A phenylalanine set in a helix marks this site on dihydrofolate reductase from Aerococcaceae, amid leucines and charged side chains. The starting design was a helical minibinder of 82 residues. All structures and binding effects described here were computed, not measured.

Target sequence: MLTLVYAQDLNGAIGYENHLPWTLPKDVKFFKEVTMGHPILMGRKTFDSLNQRLLPGRQSVVVTRDQEYGKDIEGLTVVHSIDEILELGKDQEIMVIGGAEVFKMVWEHTDQIIRTLIEDKFSADTFMPELDRKEWRLSKVIVGEVDEKNPYKHQFEWWQRREPASE

Starting binder: DVEEDAKEFRRILEENKNDPEKLNDAIVDFAEGKMNEDLYVELQKILREFIKKLKKEGKYDQADKLGIFFNILMMIFMEDDQ

Predicted complex (target, then binder):
């Protein structure tokens, strides 16, 4: 099962110059909560930015076309294709955390989206597509609490990919 | 203490600005076991100032990697306040 995890604003913004456009600690806590105990799928650029440090409590999975990448890194899982990702996801839920290129790669194979909708508009250069209601069904919403440290109205959303009609 | 931690974070950024891998390791050691909402808000302000400074110095690749690194690190180390 493939699940994308990301936060966006009203325009679909997810990033500005490779950082978040907002400061929203409760979204960071939510992200940790939903990913803990799951394999985390990321791109090579993201893993390299961590100095190739493995994430505690979560299996680190990197997708890259480089067949030699990560062979000297104990505990790292490296996959090279969508078929390998789907095979890994047969018996477990894989949390796809990005970046944008990885989201695009797995989009047509994604079963669930867990998204934070921040009800504001930010300057951004990286965006997620709108969710087509013909393809996606909203299954759960949790309204986020607004306070002095979390000043943006927000909610946590679970979206399920609709089954195609059987004919 | 958020003020003392912010002061230490600024020091870590400046002392390690020319060694991105050492900087990231120092940030991990600093953040482990102490991240909460108050500290996160303050560190984000400091980090954005530092990233802006890196870009003014033409260090765009370092600035981008640091931003990605910090966001993922906070997802690991953020503790519940309650």
């Amino acid at each position: 099962m493939l699940t994308l995890v990301y936060a966006q604003d009203l325009n679909g913004a997810i990033g500005y110059e490779n950082h978040l456009p907002w400061t929203l600690p409760k979204d960071v806590k939510f992200f940790k909560e939903v990913t803990m105990g799951h394999p985390i799928l990321m791109g090579r650029k993201t893993f390299d930015s961590l100095n190739q440090r493995l994430l505690p409590g979560r299996q680190s999975v990197v997708v890259t076309r480089d067949q030699e990448y990560g062979k000297d890194i104990e505990g790292l899982t490296v996959v090279h294709s969508i078929d390998e990702i789907l095979e890994l996801g047969k018996d477990q839920e894989i949390m796809v955390i990005g970046g944008a290129e990885v989201f695009k790669m797995v989009w047509e194979h994604t079963d669930q989206i867990i998204r934070t909708l921040i009800e504001d508009k930010f300057s951004a250069d990286t965006f997620m597509p709108e969710l087509d209601r013909k393809e996606w069904r909203l299954s759960k919403v949790i309204v986020g609490e607004v306070d002095e440290k979390n000043p943006y109205k927000h909610q946590f959303e679970w979206w399920q990919r609709r089954e195609p009609a059987s004919e | 203490d958020v003020e003392e931690d912010a002061k230490e974070f600024r020091r870590i950024l400046e002392e390690n600005k020319n060694d991105p891998e050492k900087l990231n390791d120092a940030i991990v050691d600093f953040a482990e076991g102490k991240m909460n909402e108050d500290l996160y808000v303050e560190l984000q302000k400091i980090l954005r100032e530092f990233i802006k400074k890196l870009k003014k110095e033409g260090k765009y690749d370092q600035a981008d990697k640091l931003g990605i690194f910090f966001n993922i690190l906070m997802m690991i180390f953020m503790e519940d306040d309650q």

In the starting model, binder helix 2 lay against the target's Asn51 and Arg53, helix 3 ran past its Thr23, Pro25 and nearby lysines, and helix 4 stretched from its Asn18 to that phenylalanine, Phe31. Each variant was built on the baseline, the best design up to that point. Replaced residues always belong to the binder.

## Variant 1: positions 25, 68 and 75

In this binder, Asp25Phe, Ile68Val and Met75Asn were predicted to reduce binding sharply. Phe25 could not keep the aspartate's salt bridge to target Arg53, and the shorter Val68 only grazed target Asn18 and Ser49, where isoleucine had packed. Asn75 still met the target's Phe31. Lost charge pairing and looser packing may both have contributed.

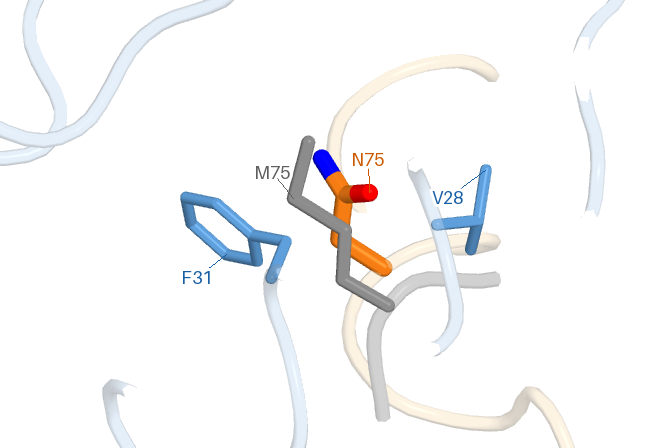
Met75Asn near target Val28 and Phe31, with the old side chain gray, the new one orange and target residues blue. These views use one predicted model apiece and draw its polar contacts as dashes; only those that persist from model to model count as bonds in the text.

## Variant 2: positions 24 and 79

The computed call for Asn24Val with Glu79Pro was essentially no change. Val24 gave up a hydrogen bond to the backbone of target Ser49 but stayed against target Asn51, while loop position 79 remained peripheral. A new salt bridge from binder Asp80 to target Lys32 may have compensated. The baseline stood.

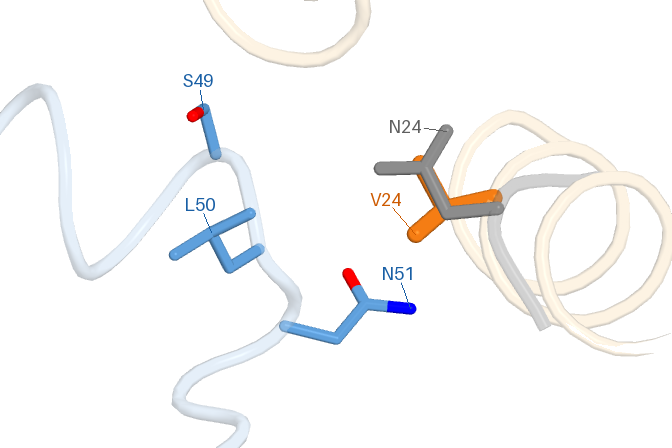
Asn24Val beside target Ser49, Leu50 and Asn51.

## Variant 3: positions 37 and 38

For Glu37Arg with Asp38Glu, predicted binding was far down. No reliable complex emerged, so the new contacts could not be read. In helix 3, Glu37 had formed salt bridges with target Lys26 and Lys29, and Asp38 with target Lys149. A positive arginine among these lysines was a plausible cause.

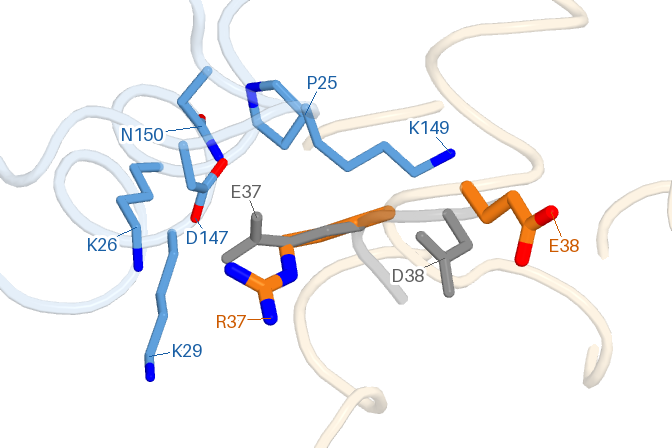
Glu37Arg and Asp38Glu with target Lys26, Lys29, Asp147 and Lys149.

## Variant 4: positions 69 and 79

The modelling suggested that Phe69Met with Glu79Asn strengthened binding. Met69, in helix 4, packed against target Ser49 and Leu50 as the ring had, and binder Leu73 now reached Leu50 too. Asn79 still only brushed target Lys29. The flexible methionine may have let the helix settle closer, although neither replacement was tested alone. Both entered the baseline.

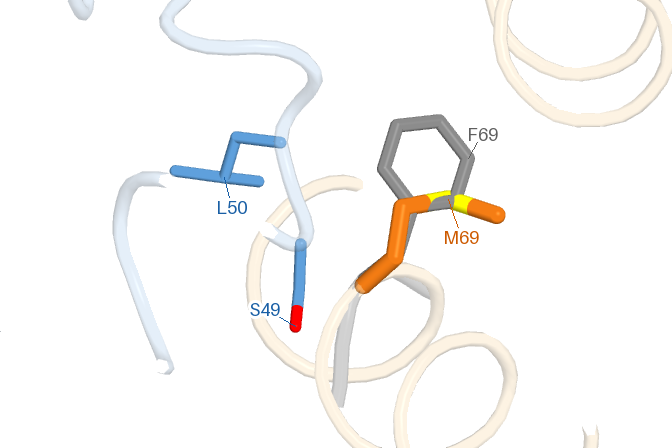
Phe69Met against target Ser49 and Leu50.

## Variant 5: positions 41 and 51

Applied to this baseline, Val41Ala with Ile51Leu was predicted to be detrimental. Val41 had rested on the target's Thr23, Pro25 and Lys149, whereas alanine scarcely reached Thr23. Leu51 gained packing against target His19, apparently too little to make up for the thinner contact along helix 3.

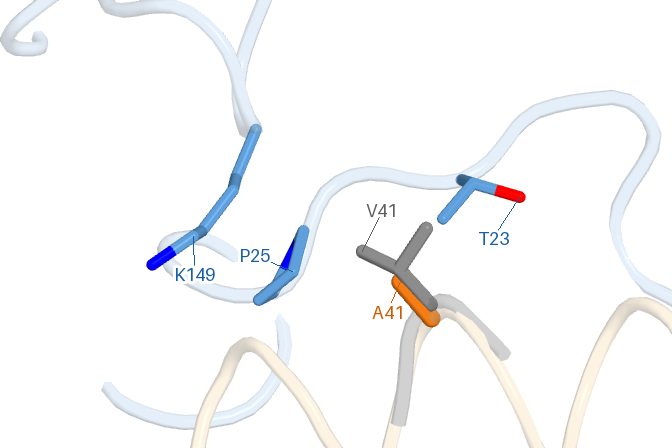
Val41Ala with target Thr23, Pro25 and Lys149.

## Variant 6: positions 41 and 55

In this binder, Val41Ala with Lys55Arg lowered predicted binding. Arg55 preserved the lysine's salt bridge to target Glu17, while Ala41 again fell short of the surface valine had covered. Two losses sharing this alanine suggested that position 41 needed more than a methyl group.

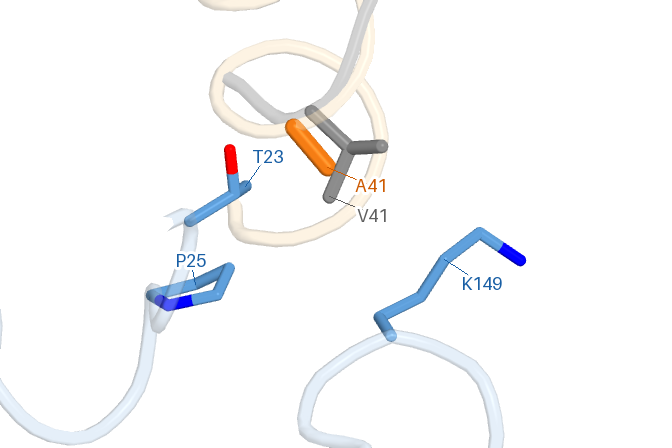
Val41Ala facing target Thr23, Pro25 and Lys149.

## Variant 7: positions 37 and 64

The computed call for Glu37Arg with Asp64Glu was a loss. Arg37 found a salt bridge to target Asp147, but forfeited those to the target's Lys26 and Lys29 and put a positive charge near Lys26. The longer Glu64 left target Asn18 to pair with target Lys45. The charge reversal at 37 seemed the likelier culprit.

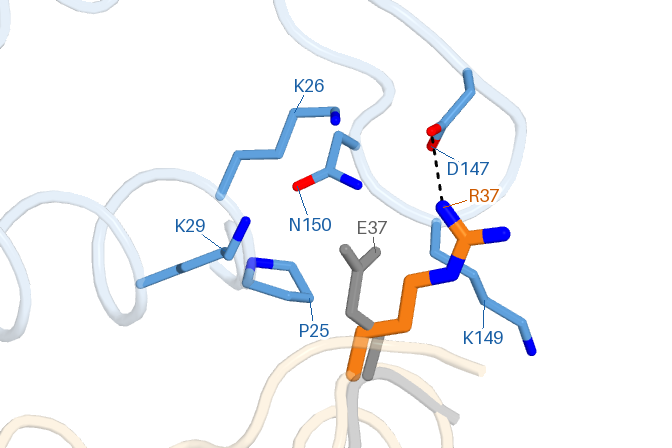
Glu37Arg among target Lys26, Lys29, Asp147 and Lys149.

## Variant 8: positions 25 and 37

With Asp25Trp and Glu37Ser, predicted binding was down. Trp25 made only glancing contact with target Asn51 and Arg53. Ser37 hydrogen-bonded to target Lys29 but, being neutral, could form no salt bridge. Both replacements removed an acid facing a basic target residue, which probably explained the decline.

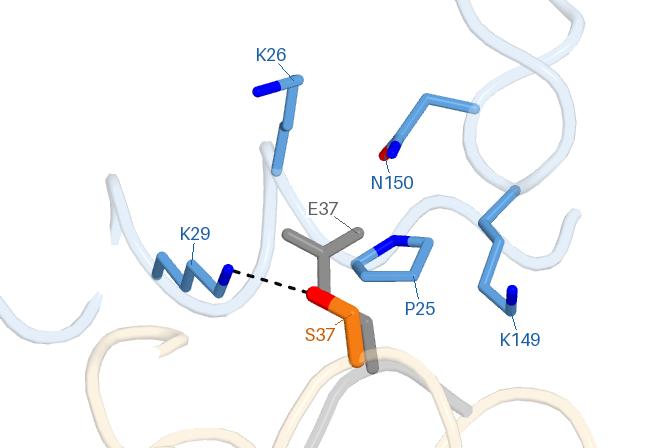
Glu37Ser near target Pro25, Lys26 and Lys29.

## Variant 9: positions 73 and 75

The models indicated that Leu73Met with Met75Asn weakened binding. Met73 kept target Leu50 and extended to target Arg53, while Asn75 stayed on target Phe31 and added a hydrogen bond to target Arg58. These gains did not explain the outcome, though a small polar amide may suit an aromatic neighbor less well than methionine does.

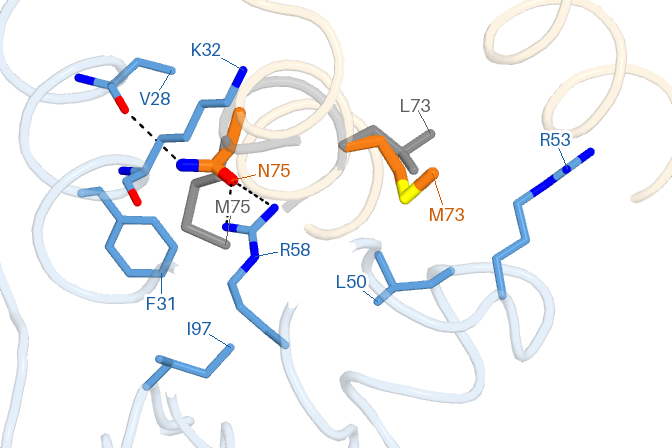
Met75Asn and Leu73Met with target Phe31, Leu50, Arg53 and Arg58.

## Variant 10: positions 28, 41 and 75

Together, Val28Ile, Val41Trp and Met75Gln were predicted to harm binding. Ile28 added contact with target Leu50, and Trp41 reached target Pro151 and hydrogen-bonded to the backbone of target Lys149. Gln75 remained on target Phe31. Binder Asn24, Glu37 and Ile68 each lost a contact, so the added bulk may have shifted the fit, or the polar residue at 75 may have been costly.

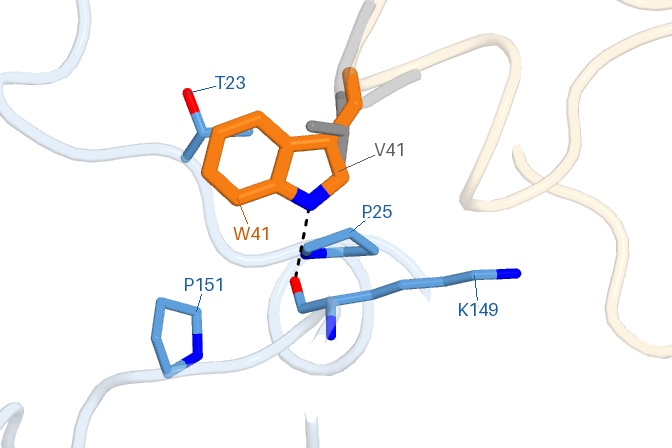
Val41Trp against target Thr23, Pro25, Lys149 and Pro151.

## Variant 11: positions 37 and 64

In this binder, Glu37Leu with Asp64Ser was expected to reduce binding severely, and the complex could not be modelled with confidence. Leucine offered no charge to the target's Lys26 and Lys29, while serine replaced an aspartate that had hydrogen-bonded to target Asn18. Every variant lacking Glu37 had fared worse, pointing toward that acid.

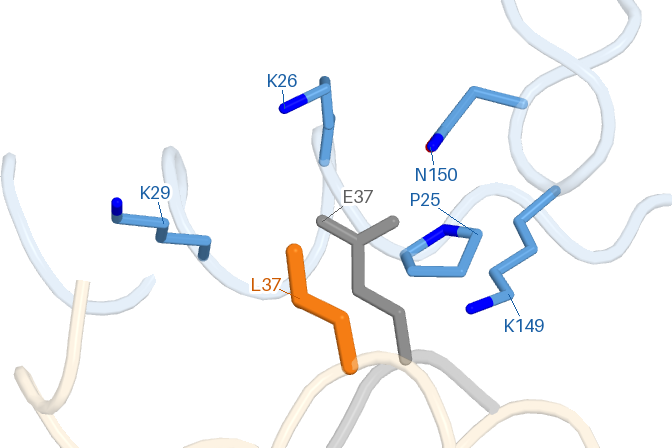
Glu37Leu with target Pro25, Lys26 and Lys29.

## Variant 12: positions 21 and 64

The computed call for Glu21Lys with Asp64Lys was little change. Lys21, in helix 2, packed on target Asn51, which glutamate had only skimmed. Lys64 stayed against target Asn18 without the hydrogen bond, suggesting that this bond was dispensable. The baseline was retained.

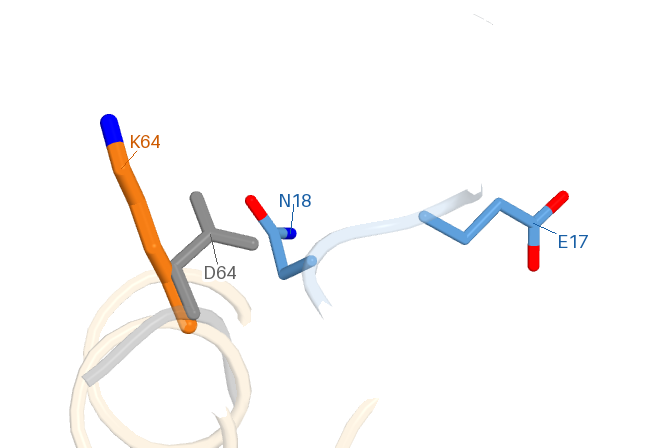
Asp64Lys beside target Glu17 and Asn18.

## Variant 13: positions 21, 64 and 73

For Glu21Gln, Asp64Tyr and Leu73Arg, predicted binding fell steeply. Gln21 packed on target Asn51, and Tyr64 lay on target Asn18 without hydrogen bonding. Arg73 bonded to the backbone of target Leu50 but brought its charge close to target Arg53. That repulsion may have hurt, as may the loss of packing between binder Ile68 and target Thr46.

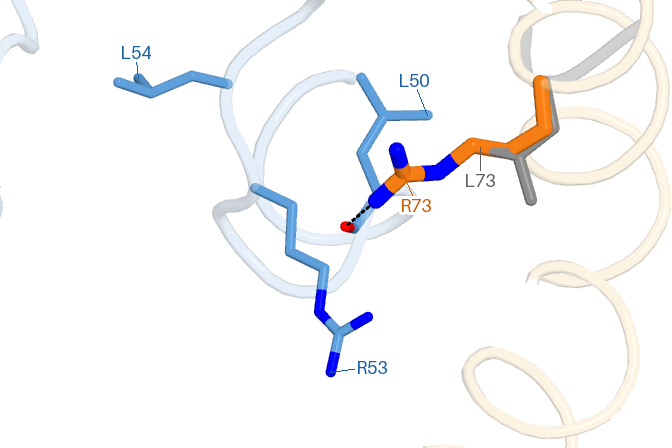
Leu73Arg near target Leu50, Arg53 and Leu54.

## Variant 14: positions 48, 55 and 76

The modelling suggested that Arg48Tyr, Lys55Arg and Ile76Val improved binding. Tyr48 packed against target His19 and kept a hydrogen bond to the backbone of target Leu20. The arginine's bonds to target Trp22 and Thr23 passed to binder Gln44. Arg55 still paired with target Glu17, and Val76 still covered target Leu55 and Pro56. The ring may have added packing at little polar cost, but the credit could not be divided. All three were carried forward.

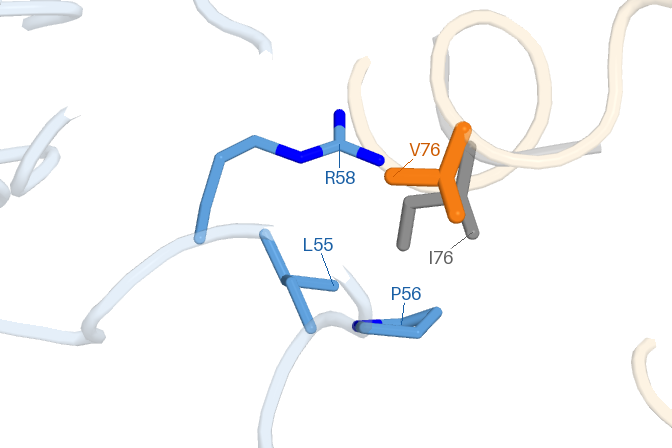
Ile76Val with target Leu55, Pro56 and Arg58.

## Variant 15: positions 21, 64 and 73

Applied to the new baseline, Glu21Leu, Asp64Glu and Leu73Lys were predicted to be roughly neutral and were not kept. Leu21 retained a backbone hydrogen bond to target Asn51, and Lys73 still packed on target Leu50, so a positive charge at 73 was not always damaging. Glu64 paired with target Lys45, perhaps offset by binder Arg55 losing its salt bridge to target Glu17.

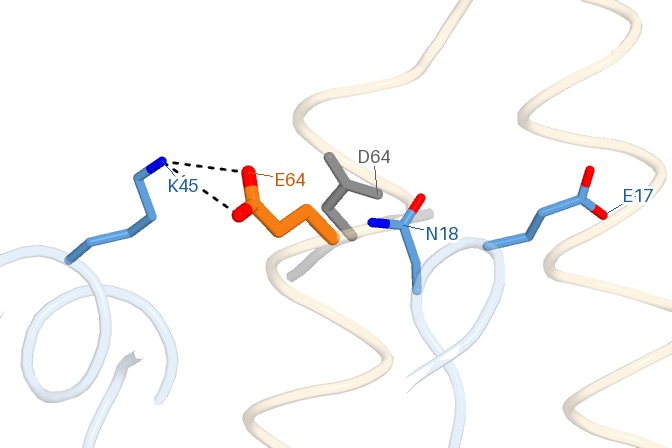
Asp64Glu with target Glu17, Asn18 and Lys45.

## Variant 16: positions 25, 48 and 78

In this binder, Asp25Ser, Tyr48Val and Met78Tyr reduced predicted binding. Ser25 lost the salt bridge to target Arg53. Val48 still touched target His19 but lacked the hydrogen bond to target Leu20, and Tyr78, in the loop after helix 4, missed target Pro25. Any could have contributed, though removing Asp25 had accompanied a loss each time.

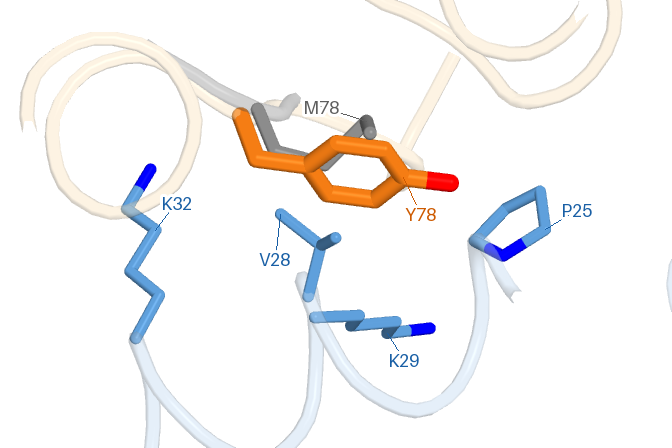
Met78Tyr near target Pro25, Val28, Lys29 and Lys32.

## Variant 17: positions 24, 65 and 72

The computed call for Asn24Ser, Lys65Ala and Ile72Met was about even. The smaller Ser24 and Ala65 drew back from target Asn51 and Ser49, respectively. Met72 kept the target's Thr46 and Leu50 while trading its Leu55 for Ile97, suggesting that this greasy patch accepted either hydrophobic shape. The baseline stayed.

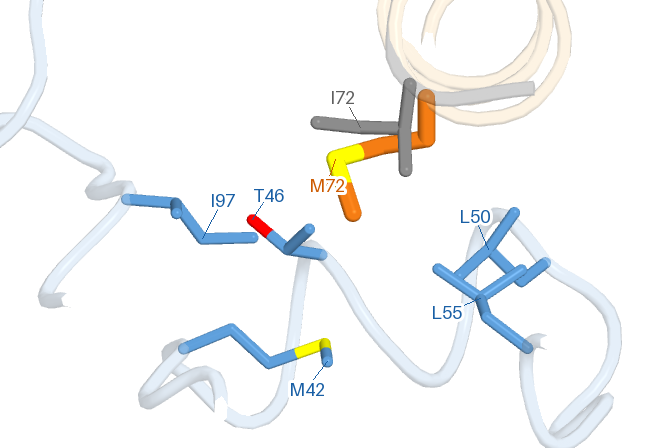
Ile72Met among target Thr46, Leu50, Leu55 and Ile97.

## Variant 18: positions 21 and 64

With Glu21Lys and Asp64Glu, predicted binding was up. Lys21 packed on target Asn51 in place of a backbone hydrogen bond, and Glu64 exchanged target Asn18 for a salt bridge with target Lys45. Binder Asn24 gained hydrogen bonds to target Arg53 and the backbone of target Leu50, although binder Tyr48 lost its hydrogen bond and Arg55 its salt bridge. Each replacement had appeared earlier without a gain, so the benefit may have depended on their pairing or on this baseline. Both were kept.

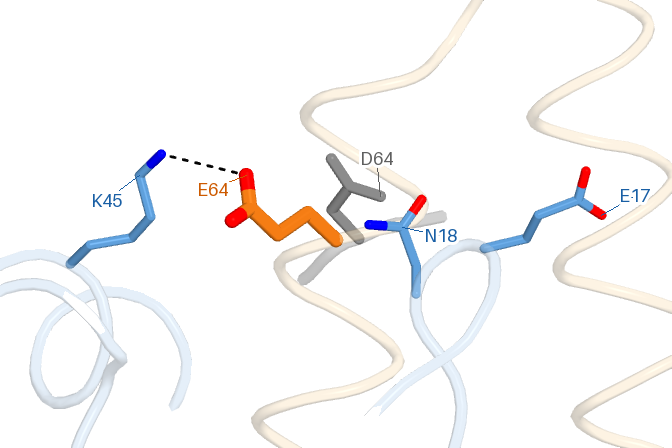
Asp64Glu shown with target Glu17, Asn18 and Lys45.

## What the predictions favor

Variant 18 was the best design overall, with a confidently modelled interface and predicted binding far above the start. It carried Glu21Lys, Arg48Tyr, Lys55Arg, Asp64Glu, Phe69Met, Ile76Val and Glu79Asn.

Final binder: DVEEDAKEFRRILEENKNDPKKLNDAIVDFAEGKMNEDLYVELQKILYEFIKKLRKEGKYDQAEKLGIMFNILMMVFMNDDQ

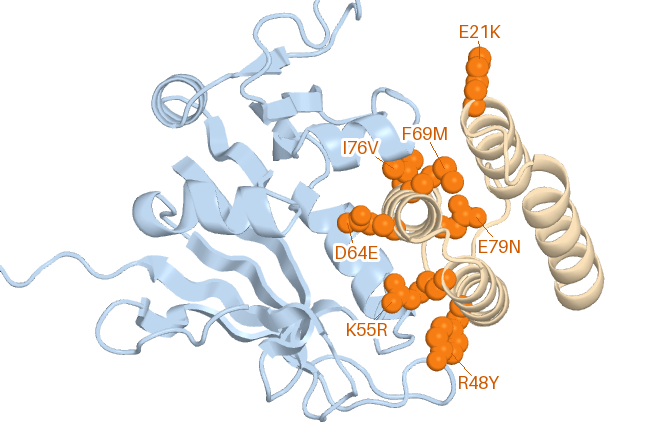
The final complex, with the target pale blue, the binder pale orange and side chains that differ from the start as orange spheres.

Although replacements were always tested in groups, the predictions most consistently favored binder acids facing the target's basic residues: Glu37 against Lys26 and Lys29, and Asp25 against Arg53. The best design also paired its Asp38 with target Lys149 and its Glu64 with target Lys45, though position 64 was more tolerant.

Between these charges, the models favored moderately sized nonpolar side chains: Val41 on target Thr23 and Pro25, Met69, Ile72 and Leu73 around target Leu50, Met75 on target Phe31, and Val76 on target Pro56. Binder Tyr48 supplied a ring against target His19.

The predictions argued against removing or reversing the charge at binder position 25 or 37, placing alanine or tryptophan at 41, putting a polar amide at 75, and, more tentatively, bringing arginine at 73 close to the target's Arg53.